Interviewer: The target is a DUF448 domain-containing protein from Actinomycetota: MIPIRSCIACRKRENKTDLLRVVREGDRVVADSNNRKVGRGAWLHRRCFDTAVQRKSFERALKSESPLNLDSLKDFLAQK

The starting nanobody, numbered sequentially along its chain, is: EVQLVESGGGLVQAGGSLRLSCAASGSVSGIFIIGWYRQAPGKQRVVVASILSVGYLYYSNSVKGRFTISRDNAKNTVYLQMNSLKPEDTAVYYCWLEKHSGREYWGQGTQVTVSS

The two are predicted to dock like this:
């Protein structure tokens, strides 16, 4: 049985193996491709990144009152 | 359906410059990432530089400060300005893009050869 998660941007339910997990480290969003980082995670399709930025989905899901730094995640996405 | 055609490769001496172009045609909407990979003889294809749809520019460490990626939306063309070229930059350079749908497209590649 594979756990189901919803993408924080499009809200579609998927097997978690089809989603990228991210976590908050301070003011940064960091990719957790191996699902090993401790703490509150958020899940998204990598291709929903633009929508997540536009809708402030990272801040909402990761409980941030201010904009989060996405550079680490952008580097991760850009190195496909 | 997207077609990618690279041009601008060639032979150049170390320290020289080249400008690669990648013309995209067909269904060119919905691009999530567009950029350049290269493959040296006997090695794996690796990313050189890319542009995310949100405008973020990425460069591999080996080319930072020497290469510049840019995009002309009116011409549906992506460029790679390669300065201070080194023999280690010798490779086939491929244009590549991924749409938000997840579909990927590759050009046929253009050879860059840097002689010492």
């Amino acid at each position: 049985m594979i756990p189901i998660r919803s993408c924080i941007a499009c809200r579609k339910r998927e097997n978690k193996t089809d989603l990228l997990r991210v976590v908050r480290e301070g003011d940064r969003v960091v990719a957790d491709s191996n699902n090993r980082k401790v703490g509150r995670g958020a899940w998204l399709h990598r291709r929903c990144f633009d929508t997540a930025v536009q809708r402030k989905s990272f801040e909402r899901a990761l409980k941030s009152e201010s904009p989060l730094n996405l550079d680490s995640l952008k580097d991760f996405l850009a190195q496909k | 359906e997207v077609q990618l055609v690279e041009s601008g490769g060639g032979l150049v001496q170390a320290g020289g410059s080249l400008r690669l172009s990648c013309a995209a045609s067909g269904s060119v909407s919905g691009i999530f990432i567009i950029g350049w990979y290269r493959q040296a003889p006997g090695k794996q294809r690796v990313v050189v530089a890319s542009i995310l749809s949100v405008g973020y520019l990425y460069y591999s460490n080996s080319v930072k400060g020497r290469f510049t990626i840019s995009r002309d939306n009116a011409k549906n063309t992506v460029y790679l300005q390669m300065n201070s070229l080194k023999p280690e930059d010798t490779a086939v350079y491929y244009c590549w893009l991924e749409k938000h749908s997840g579909r990927e497209y590759w050009g046929q590649g253009t050879q860059v050869t840097v002689s010492s």

Designer: All structures and effects on binding here are a prediction model's estimates, not measurements.

Interviewer: The first candidate swaps S50→L and V54→Y in the binder's CDR2. Is predicted binding better, worse or the same?

Designer: Far worse, so the starting design stays. S50 hydrogen-bonds to the backbone of target A78, and V54 rests against target F49 and D50. After the swaps, the model cannot place the binder reliably. Leucine lacks serine's hydroxyl and both replacements are bulkier, so either could be responsible.

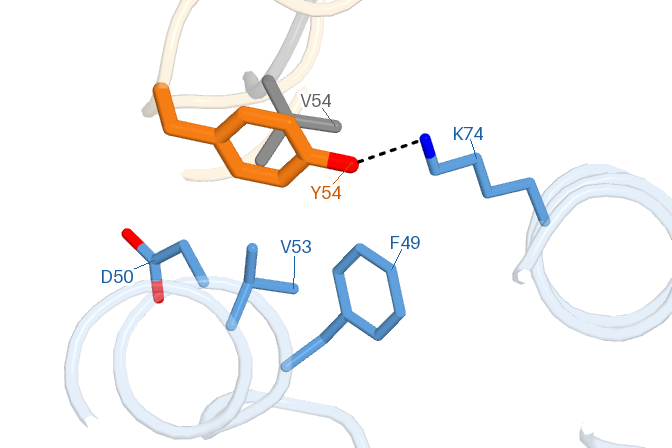
V54→Y near target F49, D50, V53 and K74, with the old side chain gray, the new one orange and target residues blue. Throughout, dashed lines are the polar contacts of just the one model drawn; the text goes by what most predictions agree on, which may be fewer bonds.

Interviewer: Would you expect W96→Y, in CDR3, to destabilise the complex?

Designer: No, it likely stabilises it, and this becomes the best design so far. Both rings lie against target K80. Elsewhere, binder Y58 gains a hydrogen bond to target Q79, while binder E98 loses its salt bridge to K80. The smaller ring may let the binder settle differently, but that exchange doesn't clearly explain the gain.

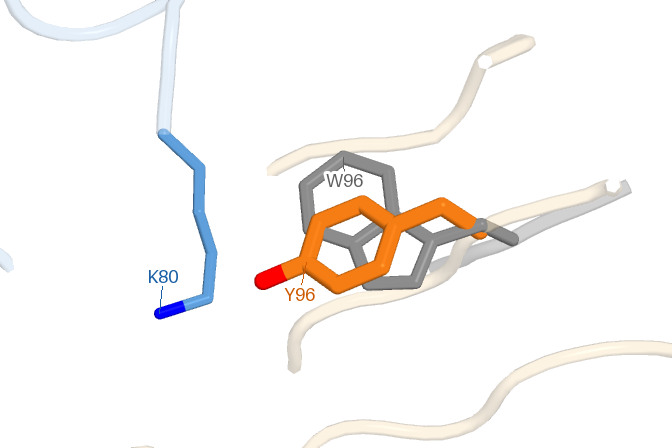
W96→Y beside target K80.

Interviewer: Does I33→L, in CDR1, weaken or strengthen the association?

Designer: Neither, by the prediction, so it isn't kept. Isoleucine only grazes target R46 and L77, whereas leucine sits against A78. Rearranging the branches of a hydrophobic side chain shifts the contact without an evident benefit.

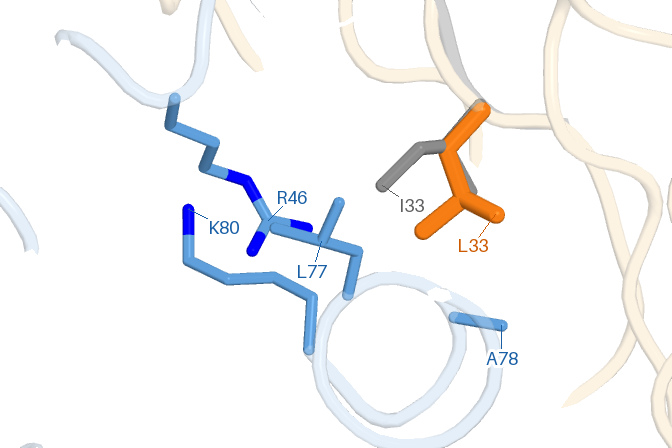
I33→L among target R46, L77, A78 and K80.

Interviewer: Would L52→Y and Y58→S in CDR2, with E98→Q in CDR3, bind less well than the best design so far?

Designer: Yes, far less well in the model, which finds no dependable arrangement. L52 normally nestles against target K74, L77 and A78. Y58 covers D75, A78 and Q79, and E98 forms a salt bridge with R46. The swaps enlarge one helix contact, shrink another and remove a charge, and I can't separate their effects.

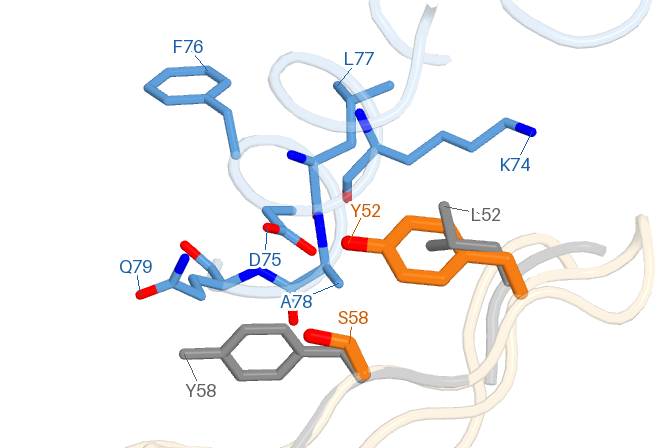
L52→Y and Y58→S, laid onto the earlier pose, along target K74 to Q79.

Interviewer: How would you tag I33→D: better, worse or tie?

Designer: Worse, with a large predicted loss and no trustworthy placement. Although I33 only brushes target R46 and L77, its chemistry evidently matters. Aspartate might seem a partner for the arginine, but burying a short, charged side chain is costly, and it could also disturb the binder's loop.

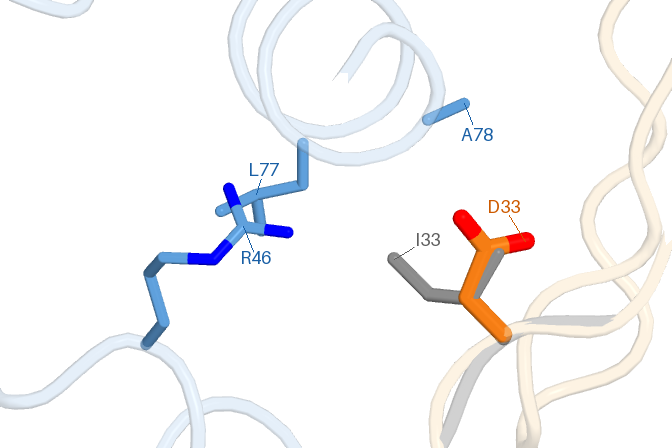
I33→D, laid onto the earlier pose, near target R46, L77 and A78.

Interviewer: Is predicted binding better, worse or unchanged with F32→Q and I33→V in CDR1, plus V54→D?

Designer: Far worse. F32 leans on target R46 and F49, while glutamine just skims R46 and R47. V33 contacts A78. At binder position 54, aspartate replaces valine's contacts on F49 and D50 with a salt bridge to K74, but also sits close to the negative D50. Repulsion and the lost aromatic contact plausibly outweigh that bridge.

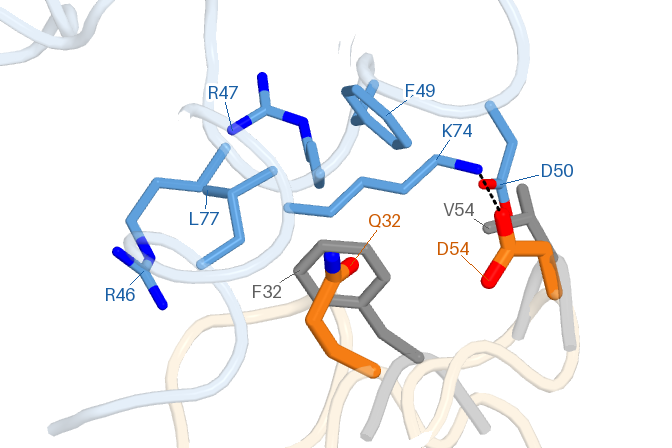
V54→D and F32→Q near target R46, R47, F49, D50 and K74.

Interviewer: Should I33→V and L52→G, with H100→F in CDR3, destabilise the complex?

Designer: Yes, probably severely, and the binding geometry becomes uncertain. Glycine removes the side chain that meets target K74, L77 and A78. Phenylalanine cannot make H100's hydrogen bond to target D50, and valine shortens a marginal contact. A cavity at position 52 is a plausible cause, though this combination can't establish it.

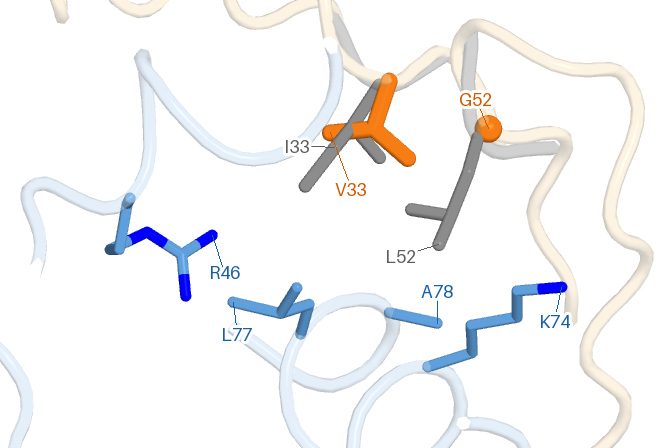
L52→G and I33→V, laid onto the earlier pose, near target R46, K74, L77 and A78.

Interviewer: Does S50→F strengthen the association or weaken it?

Designer: It is predicted to weaken it greatly, leaving no convincing complex. This lone swap removes the hydroxyl that bonds to the backbone of target A78 and puts a large ring in its place. Together with the earlier leucine candidate, it suggests a tight spot suited to a small hydrogen-bond donor.

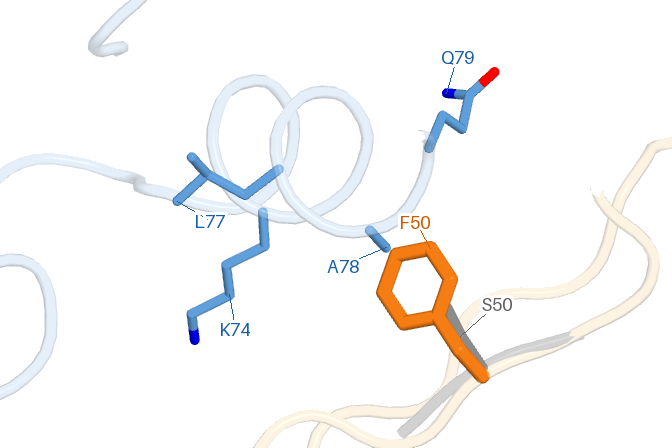
S50→F, laid onto the earlier pose, near target K74, L77, A78 and Q79.

Interviewer: Would S53→G, in CDR2, bind less well?

Designer: Yes, the expected drop is large. Serine hydrogen-bonds to target D50, and glycine makes no consistent contact. Binder F32 and V54 also lose touch with target F49, and Y58 loses its hydrogen bond to Q79. The serine seems to steady the wider interface, and glycine's flexibility may add to the damage.

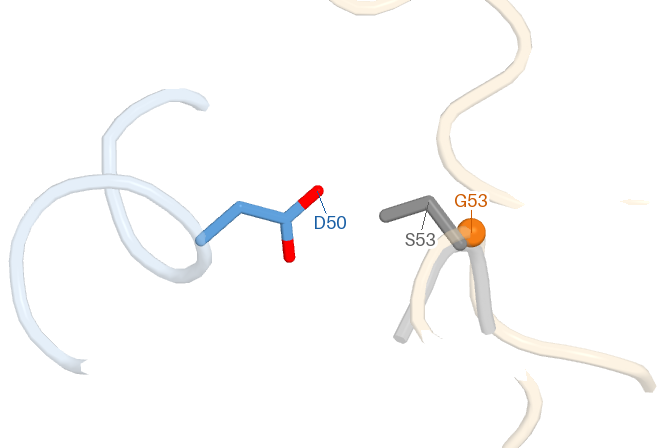
S53→G beside target D50.

Interviewer: Better, worse or tie for F32→N and I33→E, with Y56→Q in CDR2?

Designer: Far worse in the prediction, with no settled position on the target. The swaps remove F32's ring from target R46 and F49, and put an acid at position 33 again. They also remove Y56's ring, which lies along K74 and D75 while its hydroxyl bonds to D75. Smaller polar residues probably cannot replace those broad surfaces, but the individual costs are unknown.

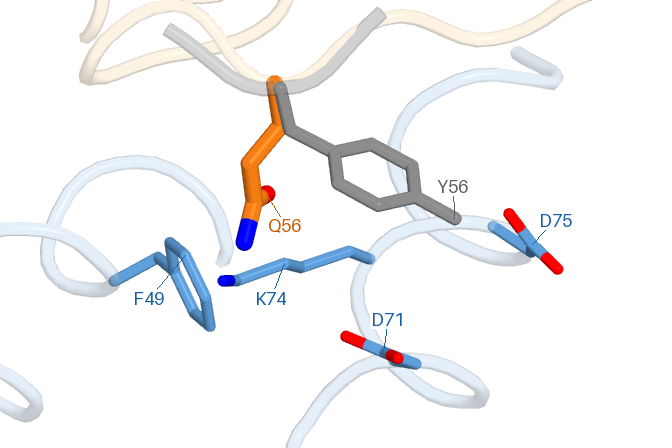
Y56→Q, laid onto the earlier pose, near target F49, D71, K74 and D75.

Interviewer: Is V54→I with H100→F predicted to be better, worse or the same?

Designer: Better, and both swaps enter the best design so far. Binder position 54 moves from target F49 and D50 to F49 and V53, a hydrophobic pair that suits isoleucine. F100 gives up histidine's hydrogen bond but lies against target D50 and R47. Binder E98 gains a salt bridge to R47, while F32 loses contact with F49. Either swap may drive the gain, but H100→F is evidently tolerable in this company.

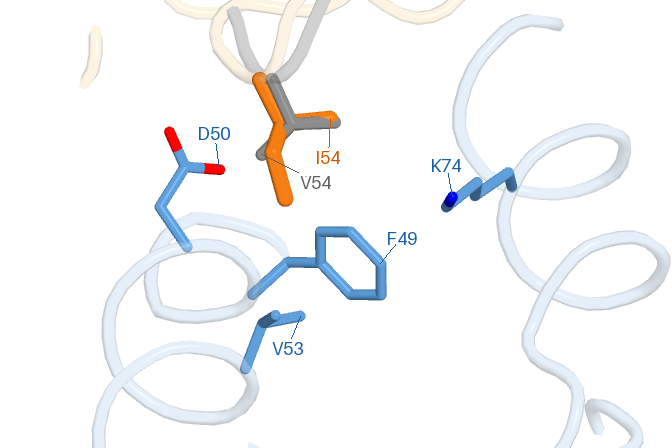
V54→I near target F49, D50, V53 and K74.

Interviewer: Would you expect I33→L and Y58→W, with K99→Y in CDR3, to destabilise that complex?

Designer: No, they likely stabilise it, and all three are carried forward. L33 now meets target A78 and K80. W58 covers D75, A78 and Q79 with a broader ring, though without tyrosine's hydrogen bond. Position 99 still only grazes target R47, but no longer brings a positive charge near it. Binder E98 settles against R47, and Y96 gains a hydrogen bond to K80, while Y96 and framework Y37 lose their snug contact with that lysine. Since I33→L alone was a tie, the gain probably involves the other swaps.

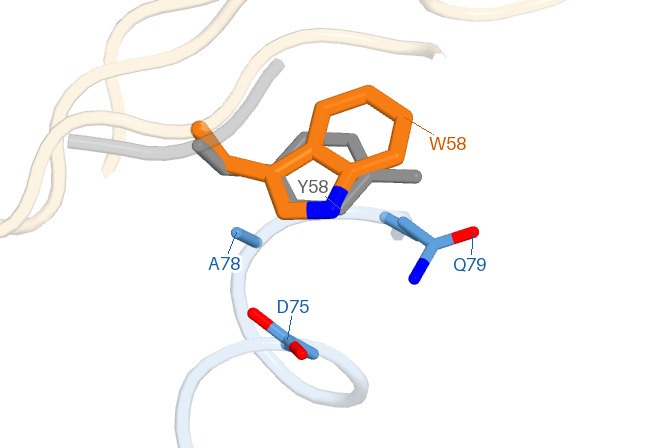
Y58→W beside target D75, A78 and Q79.

Interviewer: Does Y56→R weaken or strengthen the association?

Designer: It weakens it sharply in the model, and no reliable pose emerges. Arginine could in principle pair with target D75, but it would also bring positive charge near K74. Tyrosine offers a flat surface to both and a hydrogen bond to D75, which apparently suits this mixed-charge patch better.

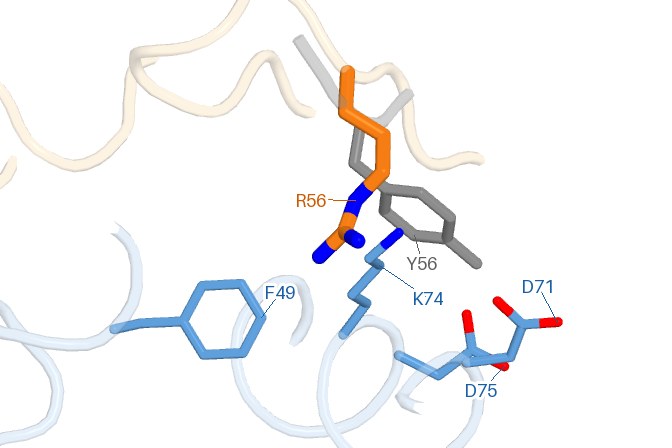
Y56→R, laid onto the earlier pose, near target F49, D71, K74 and D75.

Interviewer: Would S50→R, with Y99→F and S101→K in CDR3, bind less well?

Designer: Yes, far less well by the prediction, which cannot settle on a placement. Y99 and S101 have only glancing contact with target R47, although lysine there could be repelled. I mainly suspect the loss of serine beside target A78, since every larger residue tried at binder position 50 accompanies a large drop.

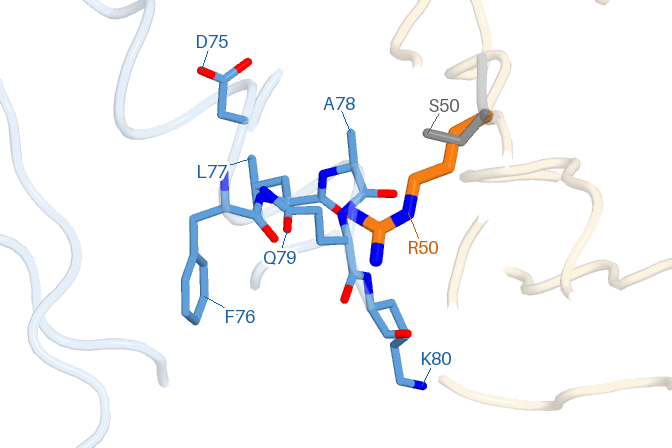
S50→R, laid onto the earlier pose, along target D75 to K80.

Interviewer: How would you tag L33→R, Y99→P and F100→Y?

Designer: Worse, as computed. R33 keeps leucine's contacts with target A78 and K80 and hydrogen-bonds to their backbones, but sits near the positive R46. Y100 keeps the backbone bond to R47 and adds a hydrogen bond to D50, while its ring leaves R47. Position 99 stays peripheral. Target K80 also loses its hydrogen bond with binder Y96 and its salt bridge with E104. The new bonds apparently don't repay the repulsion and losses.

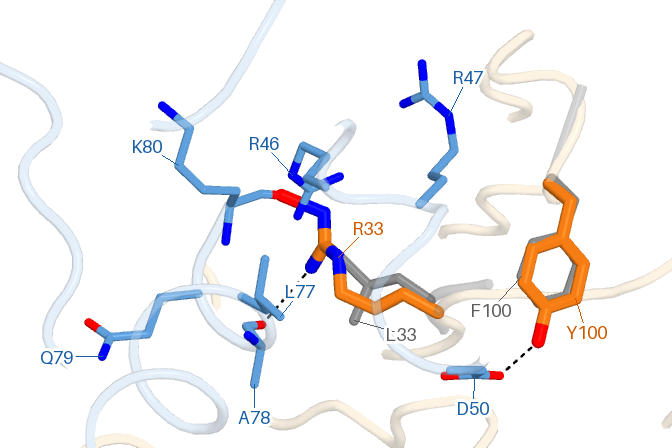
L33→R and F100→Y near target R46, R47, D50, A78 and K80.

Interviewer: Are L52→W, W58→H and E98→W together better, worse or the same in the predictions?

Designer: Far worse, with the binder's position left in doubt. Tryptophan may crowd L52's place against target K74, L77 and A78. Histidine offers less surface to D75, A78 and Q79, and replacing E98 removes its salt bridges to R46 and R47. Any of these could contribute.

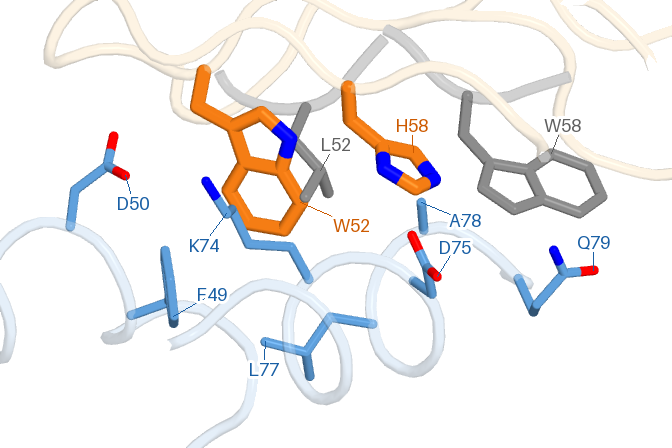
L52→W and W58→H, laid onto the earlier pose, near target K74, D75, L77, A78 and Q79.

Interviewer: Would L33→V and F100→Y, with G102→L in CDR3, destabilise the complex?

Designer: Yes, likely by a lot. The shorter V33 leaves target A78 and K80 and merely brushes R46. Y100 hydrogen-bonds to D50 and touches R47, but loses the backbone bond to R47 and the close fit against D50. Position 102 hardly meets R47 either way, though replacing glycine may strain the loop. Binder F32 and E98 pull back from R47, and Y96 loses its bond to K80. The loosening is widespread and can't be assigned to one swap.

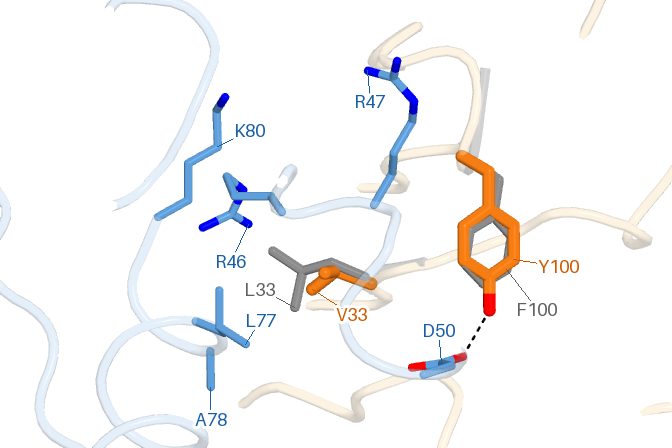
F100→Y and L33→V near target R46, R47, D50, A78 and K80.

Interviewer: Which design comes out best overall?

Designer: The one carrying I33→L, V54→I, Y58→W, W96→Y, K99→Y and H100→F. It is predicted to bind far better than the start, with a confidently modelled interface. Its sequence is: EVQLVESGGGLVQAGGSLRLSCAASGSVSGIFLIGWYRQAPGKQRVVVASILSIGYLWYSNSVKGRFTISRDNAKNTVYLQMNSLKPEDTAVYYCYLEYFSGREYWGQGTQVTVSS

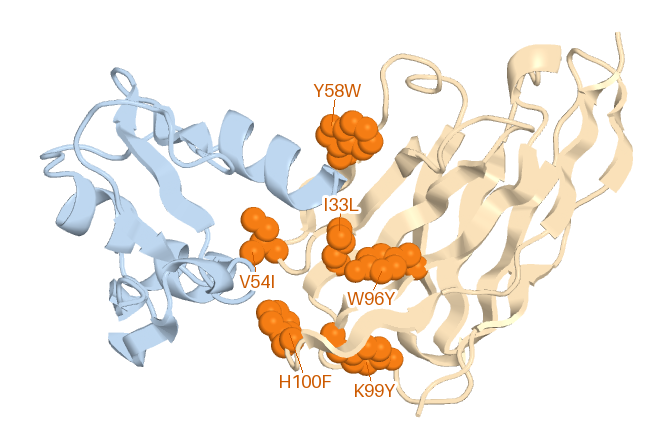
The whole final complex, with the target pale blue, the binder pale orange and side chains that differ from the start as orange spheres.

Interviewer: What does this target want from a binder?

Designer: The predictions favor close-fitting hydrophobic and aromatic side chains along the target helix from K74 to Q79: binder L52, Y56 and W58, with L33 beside A78 and I54 reaching across to F49. Small hydroxyl-bearing residues secure this surface, with binder S50 bonding to the A78 backbone and S53 to target D50.

At target R46 and R47, they favor the rings of binder F32 and F100 and the negative charge of E98. Target K80 takes hydrogen bonds from binder Y37 and Y96 and a salt bridge from E104.

The clearest things to avoid, from single swaps, are bulk at binder position 50, glycine at 53, aspartate at 33 and arginine at 56. Combined swaps also argue, less directly, against resizing L52, shrinking the rings at 32 and 58, neutralising E98, or placing like charges together, even when doing so adds a hydrogen bond or salt bridge.